Mutational analysis of a helical minibinder against an Oscillibacter zinc-ribbon protein

The starting design was a 75-residue minibinder, two helices joined by a short loop, that lay along a helical stretch of its target, a zinc-ribbon domain-containing protein from an uncultured Oscillibacter species. Nothing was tested at the bench: all structures and effects on binding were computed.

Target sequence, possibly one domain of the protein: MSLKSYCEENNRTRILLEWDAEKNLPLTPETVAPSSGTPVWWKCERGHSWCTQVRSRSKSSTGCPKCREEKLAAKRQRRIEEARKRFYEKGEQRTAREDGGSPLSRGAAGRSAPEQDKKLPGKGT

Starting binder sequence: VIILKKIKKYKKKMKKYLRKYQKIYQKIIYYNRNGGGYSDKDYDILEKQSEYYFEIYIFYLLRYEYYRKKFLRLL

Structure prediction before any mutation:
Amino acid sequence: MSLKSYCEENNRTRILLEWDAEKNLPLTPETVAPSSGTPVWWKCERGHSWCTQVRSRSKSSTGCPKCREEKLAAKRQRRIEEARKRFYEKGEQRTAREDGGSPLSRGAAGRSAPEQDKKLPGKGT
Amino acid sequence: VIILKKIKKYKKKMKKYLRKYQKIYQKIIYYNRNGGGYSDKDYDILEKQSEYYFEIYIFYLLRYEYYRKKFLRLL
Repeated sequence: MSLKSYCEENNRTRILLEWDAEKNLPLTPETVAPSSGTPVWWKCERGHSWCTQVRSRSKSSTGCPKCREEKLAAKRQRRIEEARKRFYEKGEQRTAREDGGSPLSRGAAGRSAPEQDKKLPGKGT
Repeated sequence: VIILKKIKKYKKKMKKYLRKYQKIYQKIIYYNRNGGGYSDKDYDILEKQSEYYFEIYIFYLLRYEYYRKKFLRLL
């Protein structure tokens, strides 16, 4: 079974759009197996290129690593902006005190998540 | 003097937890680049760890910024 046939039978034809035909010649989606360990070139709709095994694309929901990295960065930046907005708009009257209730005062080496630690600690009264 | 001590303390902790986050983030990037479809369970663990360190980093970042601004207003 070819990669092309596999994708058509399994509703995975979107990954065929990312096959970099020029870089992969003489390999084509018609000539490779979906389980192939052969590294091949892919190009996403945003123009990012990467090389990974055929089976990594056919058996996985992952896509362009650059796009995924950009999504991760954007998520973190949005989180900072949200936290900053809350800190200054709501907390200017109540926060920026001593951090006696900080997430760290509970001694966690980064694996502990006590229930109070998920909220801003030390809001005090 | 007290404001400067707070700035120094918060900056030190901010940098510490940024570094912890960056170590986990580099592992996530490695999995992304080297064949997605590795253990999704391992990826979820790394993502949760990265979020935990990033939240601690944000906590100290905002306090560092606040006291730095406060100090600059006193000049």

On the binder's first helix, Tyr21, Tyr25, Ile29 and Asn32 rested against target Arg76, Leu72, Glu69 and Pro65, respectively. On the second, Phe54, Ile58, Leu62 and Tyr66 covered the target from Arg76 to Phe87, flanked by salt bridges from binder Glu51, Glu55 and Glu65 to target Lys75, Arg79 and Arg84. Each mutant was made from, and compared with, the current lead, initially this design.

The first mutant, Asn32Leu+Glu55Lys+Glu65Tyr, left predicted affinity about the same. Leu32 reached beyond target Pro65 to Thr62 and Arg68, but Lys55 put a positive charge beside target Arg79 in place of a salt bridge, and Tyr65 gave up the bridge to target Arg84. Gains and losses may have cancelled as the binder shifted, and the mutations were not kept.

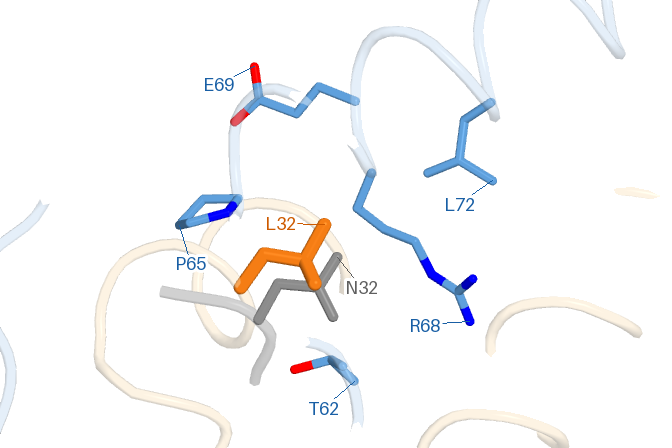
Asn32Leu, with the old side chain in gray, the new one in orange, and target Thr62, Pro65, Arg68, Glu69 and Leu72 in blue. In every panel, a dashed line is a polar contact in that particular model; only those that persist from model to model count as bonds in the text.

Asn32Ile alone came out level in the prediction. Isoleucine retained the contact with target Pro65 and added Arg68. A nonpolar side chain suits a proline ring and an arginine's aliphatic stem, but the extra packing was not enough to displace the starting design.

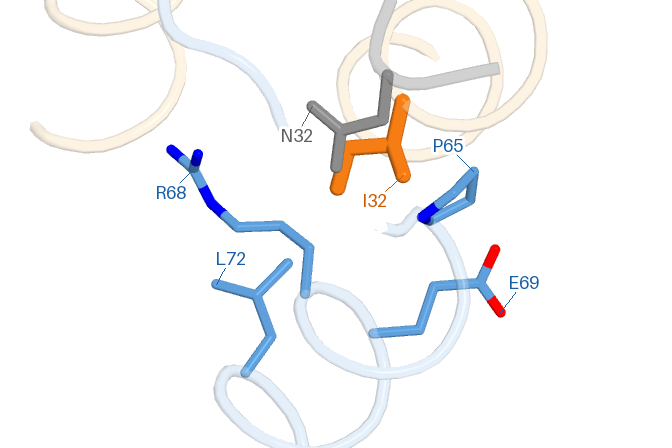
Asn32Ile beside target Pro65, Arg68, Glu69 and Leu72.

With Tyr10Gln+Tyr25Arg+Glu65Phe, predicted affinity fell sharply. Arg25 exchanged packing against target Leu72 for a salt bridge to Glu69, while binder Arg33 lost its own bridge to that glutamate. The new arginine also lay near target Arg76, a plausible source of repulsion. Phe65 leaned on target Arg84 and Phe87 without the former charge pairing, and Gln10 lost a marginal contact with target Asp99. No single mutation could be blamed, and all were dropped.

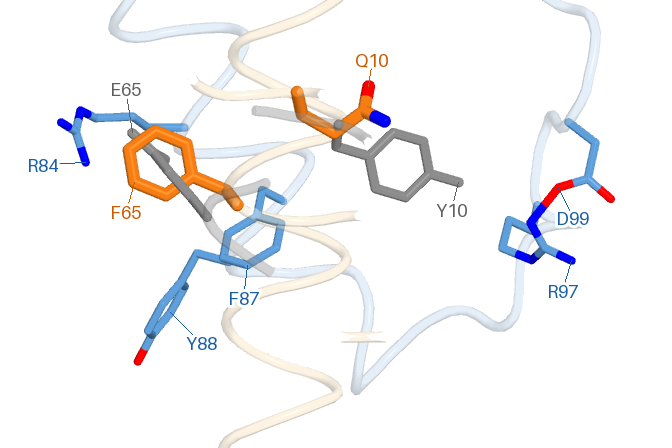
Glu65Phe and Tyr10Gln with target Arg84, Phe87, Tyr88, Arg97 and Asp99.

Tyr21Phe had a neutral predicted effect and was not kept. The ring still lay against target Arg76, suggesting that the hydroxyl was dispensable here. In the adjusted pose, that arginine gained contact with binder Tyr25 and lost its hydrogen bond to binder Ser50.

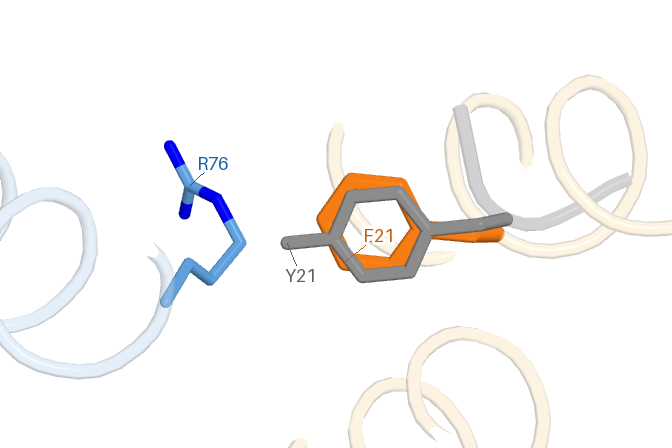
Tyr21Phe next to target Arg76.

Ile29Val+Tyr43Phe+Glu65Asp tied with the starting design in the prediction and did not replace it. Although shorter, Val29 still met target Glu69 and Asp65 still paired with target Arg84. Phe43 settled on target Thr62, whereas the tyrosine had only grazed Arg68.

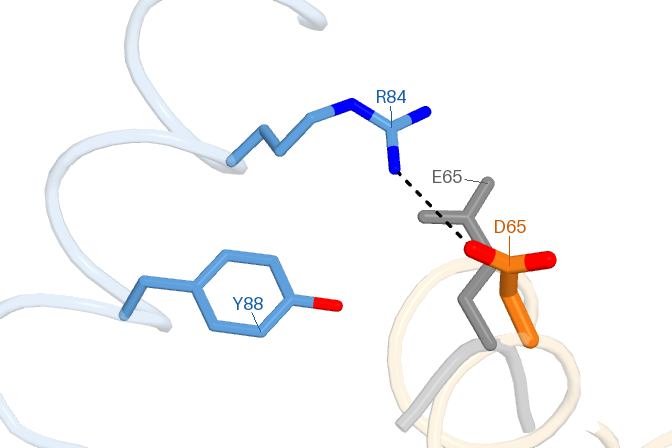
Glu65Asp with target Arg84 and Tyr88.

Tyr25Asp+Asn32Ile+Leu62Pro came out ahead in the prediction and became the current lead. Asp25 traded contact with target Leu72 for a salt bridge to Arg68, placing an acid on an arginine-rich surface. Ile32 nestled among target Thr62, Pro65 and Arg68 and made a backbone hydrogen bond to Thr52. Pro62 stayed against target Arg84 and Phe87 but left Ala83. The binder moved, bringing its Ile28 onto target Arg68 and its Asp40 onto target Ser61. Because Asn32Ile alone had been neutral, the gain presumably required at least one of the other mutations. Proline usually strains a helix, and its own contribution was not isolated.

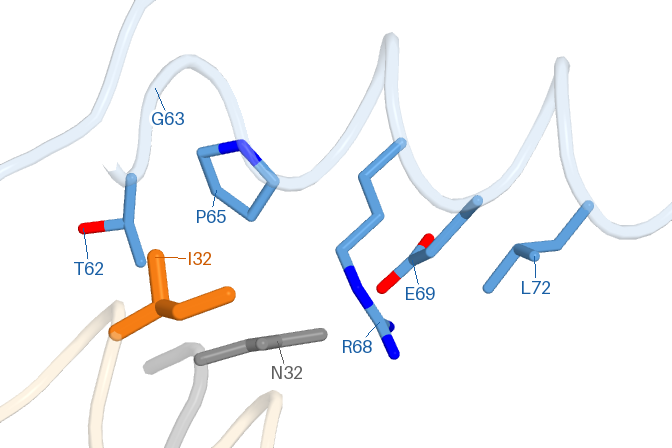
Asn32Ile among target Thr62, Gly63, Pro65, Arg68, Glu69 and Leu72.

Leu74Met made no appreciable difference to predicted affinity and was set aside. Neither side chain, near the binder's C-terminus, held a lasting contact with the target. New contacts elsewhere, including a backbone hydrogen bond from binder Gly35 to target Thr52, brought no evident benefit.

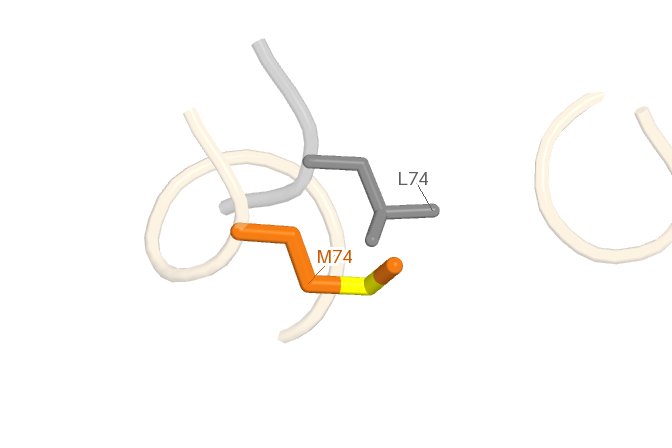
Leu74Met, with no target residue near enough to be drawn.

For Lys20Leu, the prediction was essentially unchanged, and the current lead stood. This first-helix position did not engage the target steadily as either lysine or leucine, which probably explained why removing the charge mattered little.

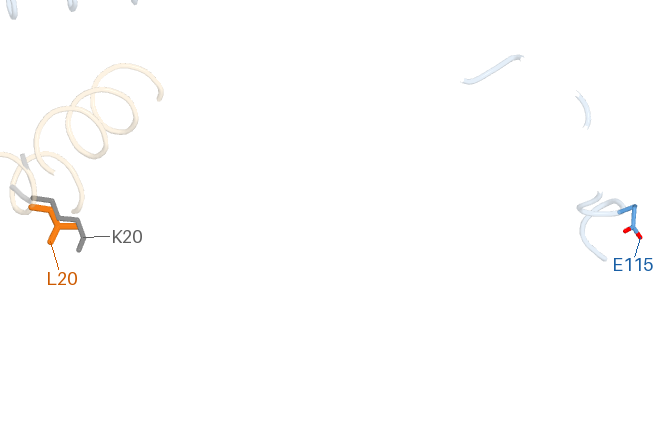
Lys20Leu with target Glu115.

The predicted effect of Tyr43Ser+Phe54Lys+Ile58Glu was strongly negative. In the current lead, Tyr43 lay against target Ser60 and Thr62, while Phe54 and Ile58 together covered target Arg76, Arg79, Ile80 and Ala83. The mutant could not be placed reliably on the target, so its contacts were unknown. Putting charges into the nonpolar packing around target Ile80 was a likely cause, although loss of the Tyr43 ring could have contributed. The mutant was discarded.

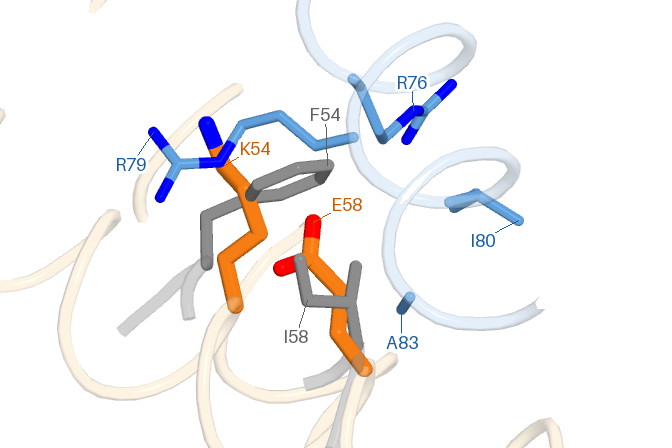
Ile58Glu and Phe54Lys with target Arg76, Arg79, Ile80 and Ala83.

Lys13Leu+Tyr21Phe+Asp40Pro came out behind in the prediction and was dropped. Asp40 had touched target Ser60 and hydrogen-bonded to the side chain and backbone of Ser61; proline, lacking a polar side chain, held neither residue. Phe21 remained against target Arg76 but lost the hydrogen bond that tyrosine made in this lead, and position 13 had no stable contact before or after. Loss of the polar anchor at position 40 was a reasonable, though unisolated, explanation.

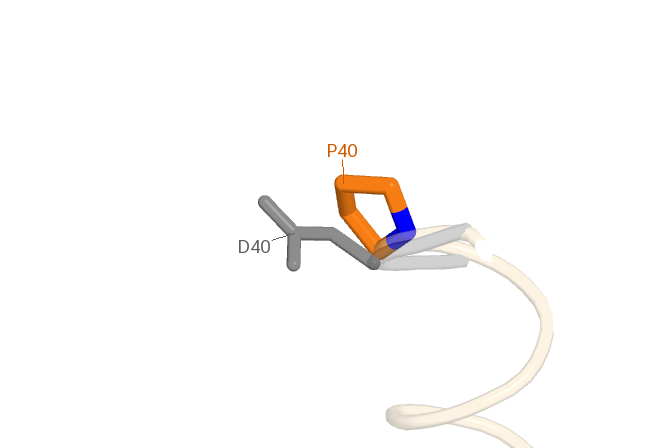
Asp40Pro, with the old binder overlaid on the new pose and no target residue close enough to draw.

Predicted affinity fell with Ser39Phe+Glu51Gln+Ile56Val, which was not kept. Position 39 only brushed target Lys59 in either form. Gln51 removed a negative charge near target Lys75 and Arg79, while Val56 gained packing against target Pro103 and Leu104. These local changes did not clearly explain the decline. It may have reflected the altered pose, in which binder Ile29, Arg33 and Asp40 lost their packing with target Glu69, Pro65 and Ser60, respectively.

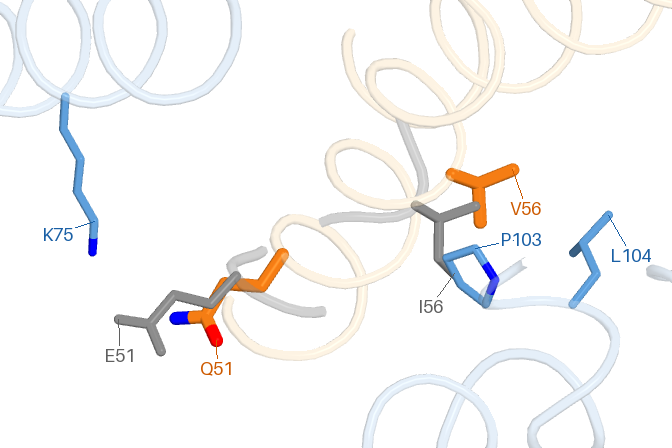
Ile56Val and Glu51Gln with target Lys75, Pro103 and Leu104.

Glu65Asp, now on its own, was neutral in the prediction and left the lead in place. The salt bridge to target Arg84 survived the shortening, suggesting that the long, flexible arginine could accommodate either acid.

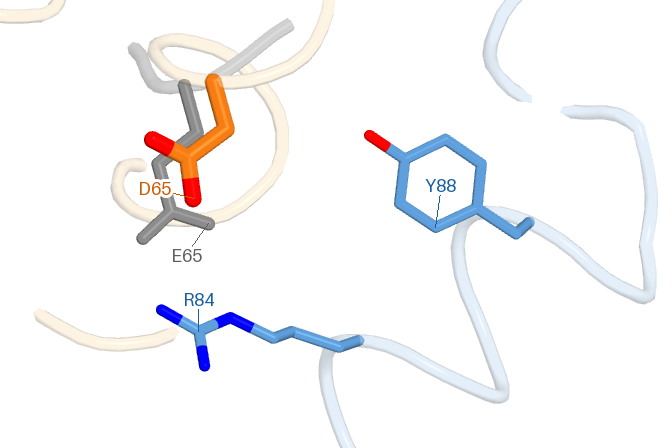
Glu65Asp beside target Arg84 and Tyr88.

Ile32Trp neither raised nor lowered predicted affinity appreciably. The indole kept contact with target Thr62, Pro65 and Arg68, and added packing and a hydrogen bond at the Gly63 backbone. However, the backbone bond to target Thr52 disappeared, binder Asp25 and Ile28 lost their interactions with target Arg68, and binder Ile29 left target Glu69. The larger ring seemed to gain locally at its neighbours' expense, and isoleucine was retained.

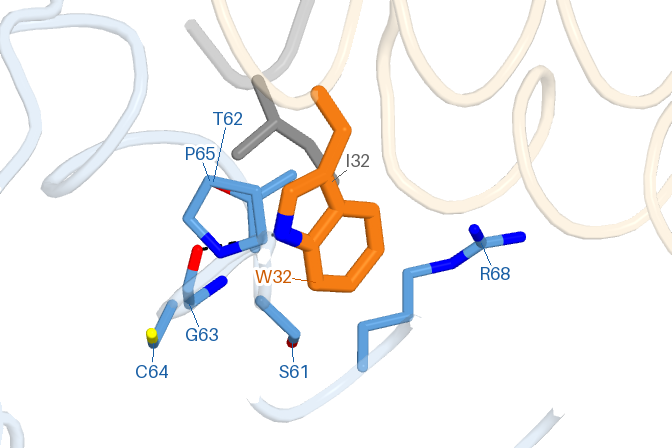
Ile32Trp with target Ser61, Thr62, Gly63, Cys64, Pro65 and Arg68.

Lys6Leu+Ile56Val+Tyr66Trp matched the current lead in the prediction and was not adopted. Trp66 extended from target Phe87 onto Tyr88, while Leu6 and Val56 lost only glancing contacts with target Ala96 and Pro103. The broader aromatic surface offered no net advantage in this combination.

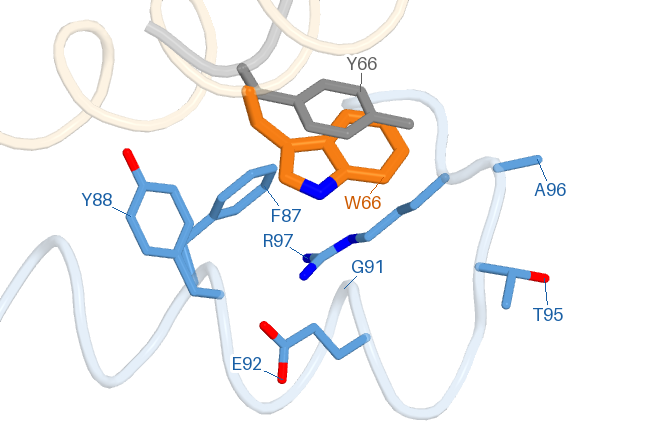
Tyr66Trp with target Phe87, Tyr88 and nearby residues from Gly91 to Arg97.

With Leu18Asp, predicted affinity rose, and the mutant became the current lead. Neither residue at this first-helix position touched the target consistently, so direct contact did not explain the gain. The binder did reposition: its Asp25 switched from target Arg68 to Arg76, its Ile29 reached target Pro65, and its Gly35 formed a backbone hydrogen bond to target Thr52. Meanwhile binder Tyr21 lost its hydrogen bond to target Arg76, and binder Ile28 left target Arg68. The added acid may have acted through this rearrangement, or by easing longer-range repulsion between two positively charged proteins.

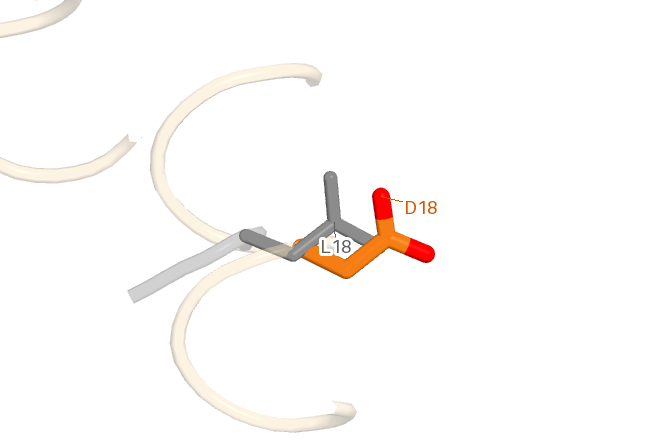
Leu18Asp, with no target residue within drawing distance.

Gly36Asp produced no clear predicted change and was not kept. The loop glycine had skimmed target Gln53 and Ser56, and aspartate skimmed only Ser56, its charge finding no partner.

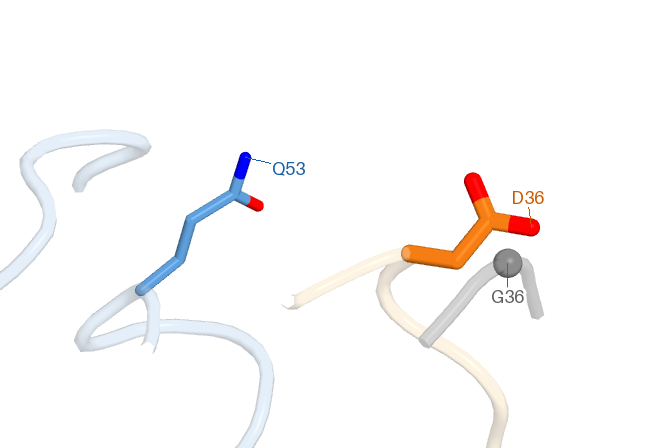
Gly36Asp near target Gln53.

Predicted affinity held steady with Tyr66Phe, so the tyrosine stayed. Phenylalanine preserved the contact with target Phe87 and also met Tyr88. As with tryptophan earlier, the choice of aromatic ring appeared to matter little.

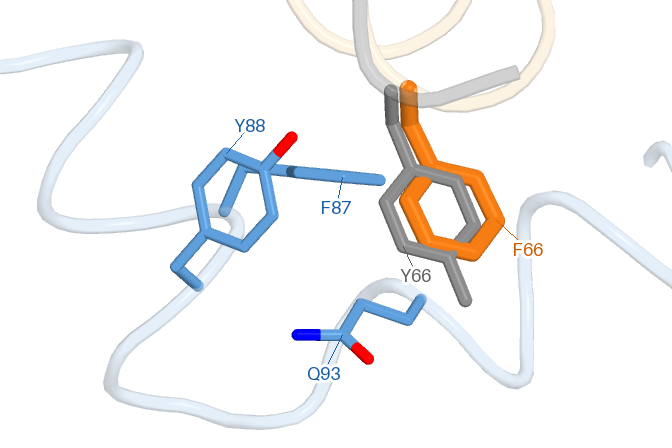
Tyr66Phe with target Phe87, Tyr88 and Gln93.

Glu65Asp, repeated in the lead that carried Asp18, came out even in the prediction and was not adopted. Aspartate again paired with target Arg84, supporting the view that either length of acid served here.

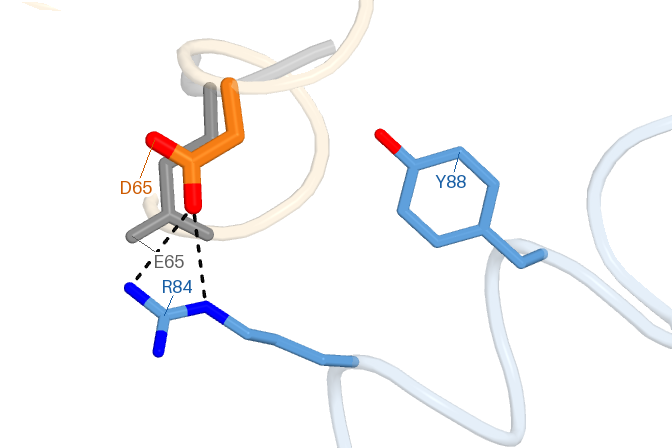
Glu65Asp alongside target Arg84 and Tyr88.

The predicted effect of Tyr38Phe was negligible, and the lead was unchanged. This loop residue went from a faint contact with target Ser60 to packing against Pro121, and binder Tyr10 and Tyr67 picked up target Ala96. These contacts with the target's tail apparently added little.

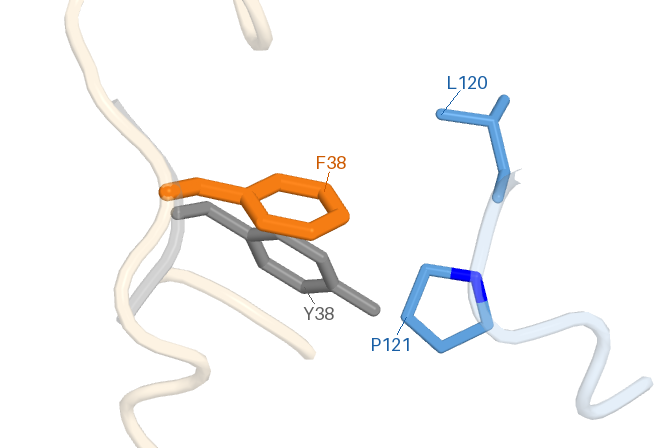
Tyr38Phe with target Leu120 and Pro121.

The best design overall was Leu18Asp+Tyr25Asp+Asn32Ile+Leu62Pro, which came out far ahead of the starting design in the prediction and had a confidently modelled interface.

Final binder sequence: VIILKKIKKYKKKMKKYDRKYQKIDQKIIYYIRNGGGYSDKDYDILEKQSEYYFEIYIFYLPRYEYYRKKFLRLL

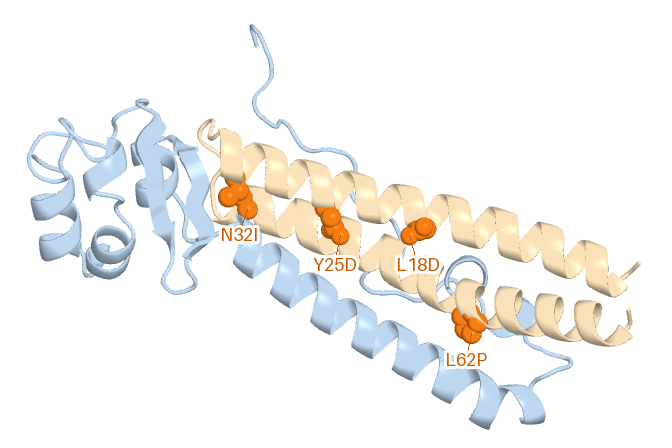
The whole final complex, with the target in pale blue, the binder in pale orange, and side chains that differ from the start as orange spheres.

Taken together, the predictions favored a nonpolar centre bordered by acids. Binder Phe54 and Ile58, joined by Tyr57 and Leu61, covered target Ile80. Farther along, binder Pro62 and an aromatic ring at position 66 met target Phe87, while binder Ile56, Phe59 and Tyr60 engaged target Gly101 to Leu104. Binder Asp25, Glu47, Glu51, Glu55 and Glu65 paired with the row formed by target Arg68, Arg76, Arg79 and Arg84, and either acid served at position 65. Near the binder's loop, Ile29 and Ile32 gave nonpolar cover to target Pro65, and binder Asp40 hydrogen-bonded to target Ser61. Aspartate at binder position 18, despite lacking a steady contact, was the only mutation predicted to help on its own.

The predictions disfavored combinations that put charges at binder positions 54 and 58, placed arginine at 25, or removed the acid at 40 or 51, although none of these changes was examined alone. Larger rings at 32 and 66 brought no predicted gain. The preferred binder kept its packing around target Ile80 nonpolar and offered negative charge to the surrounding arginines.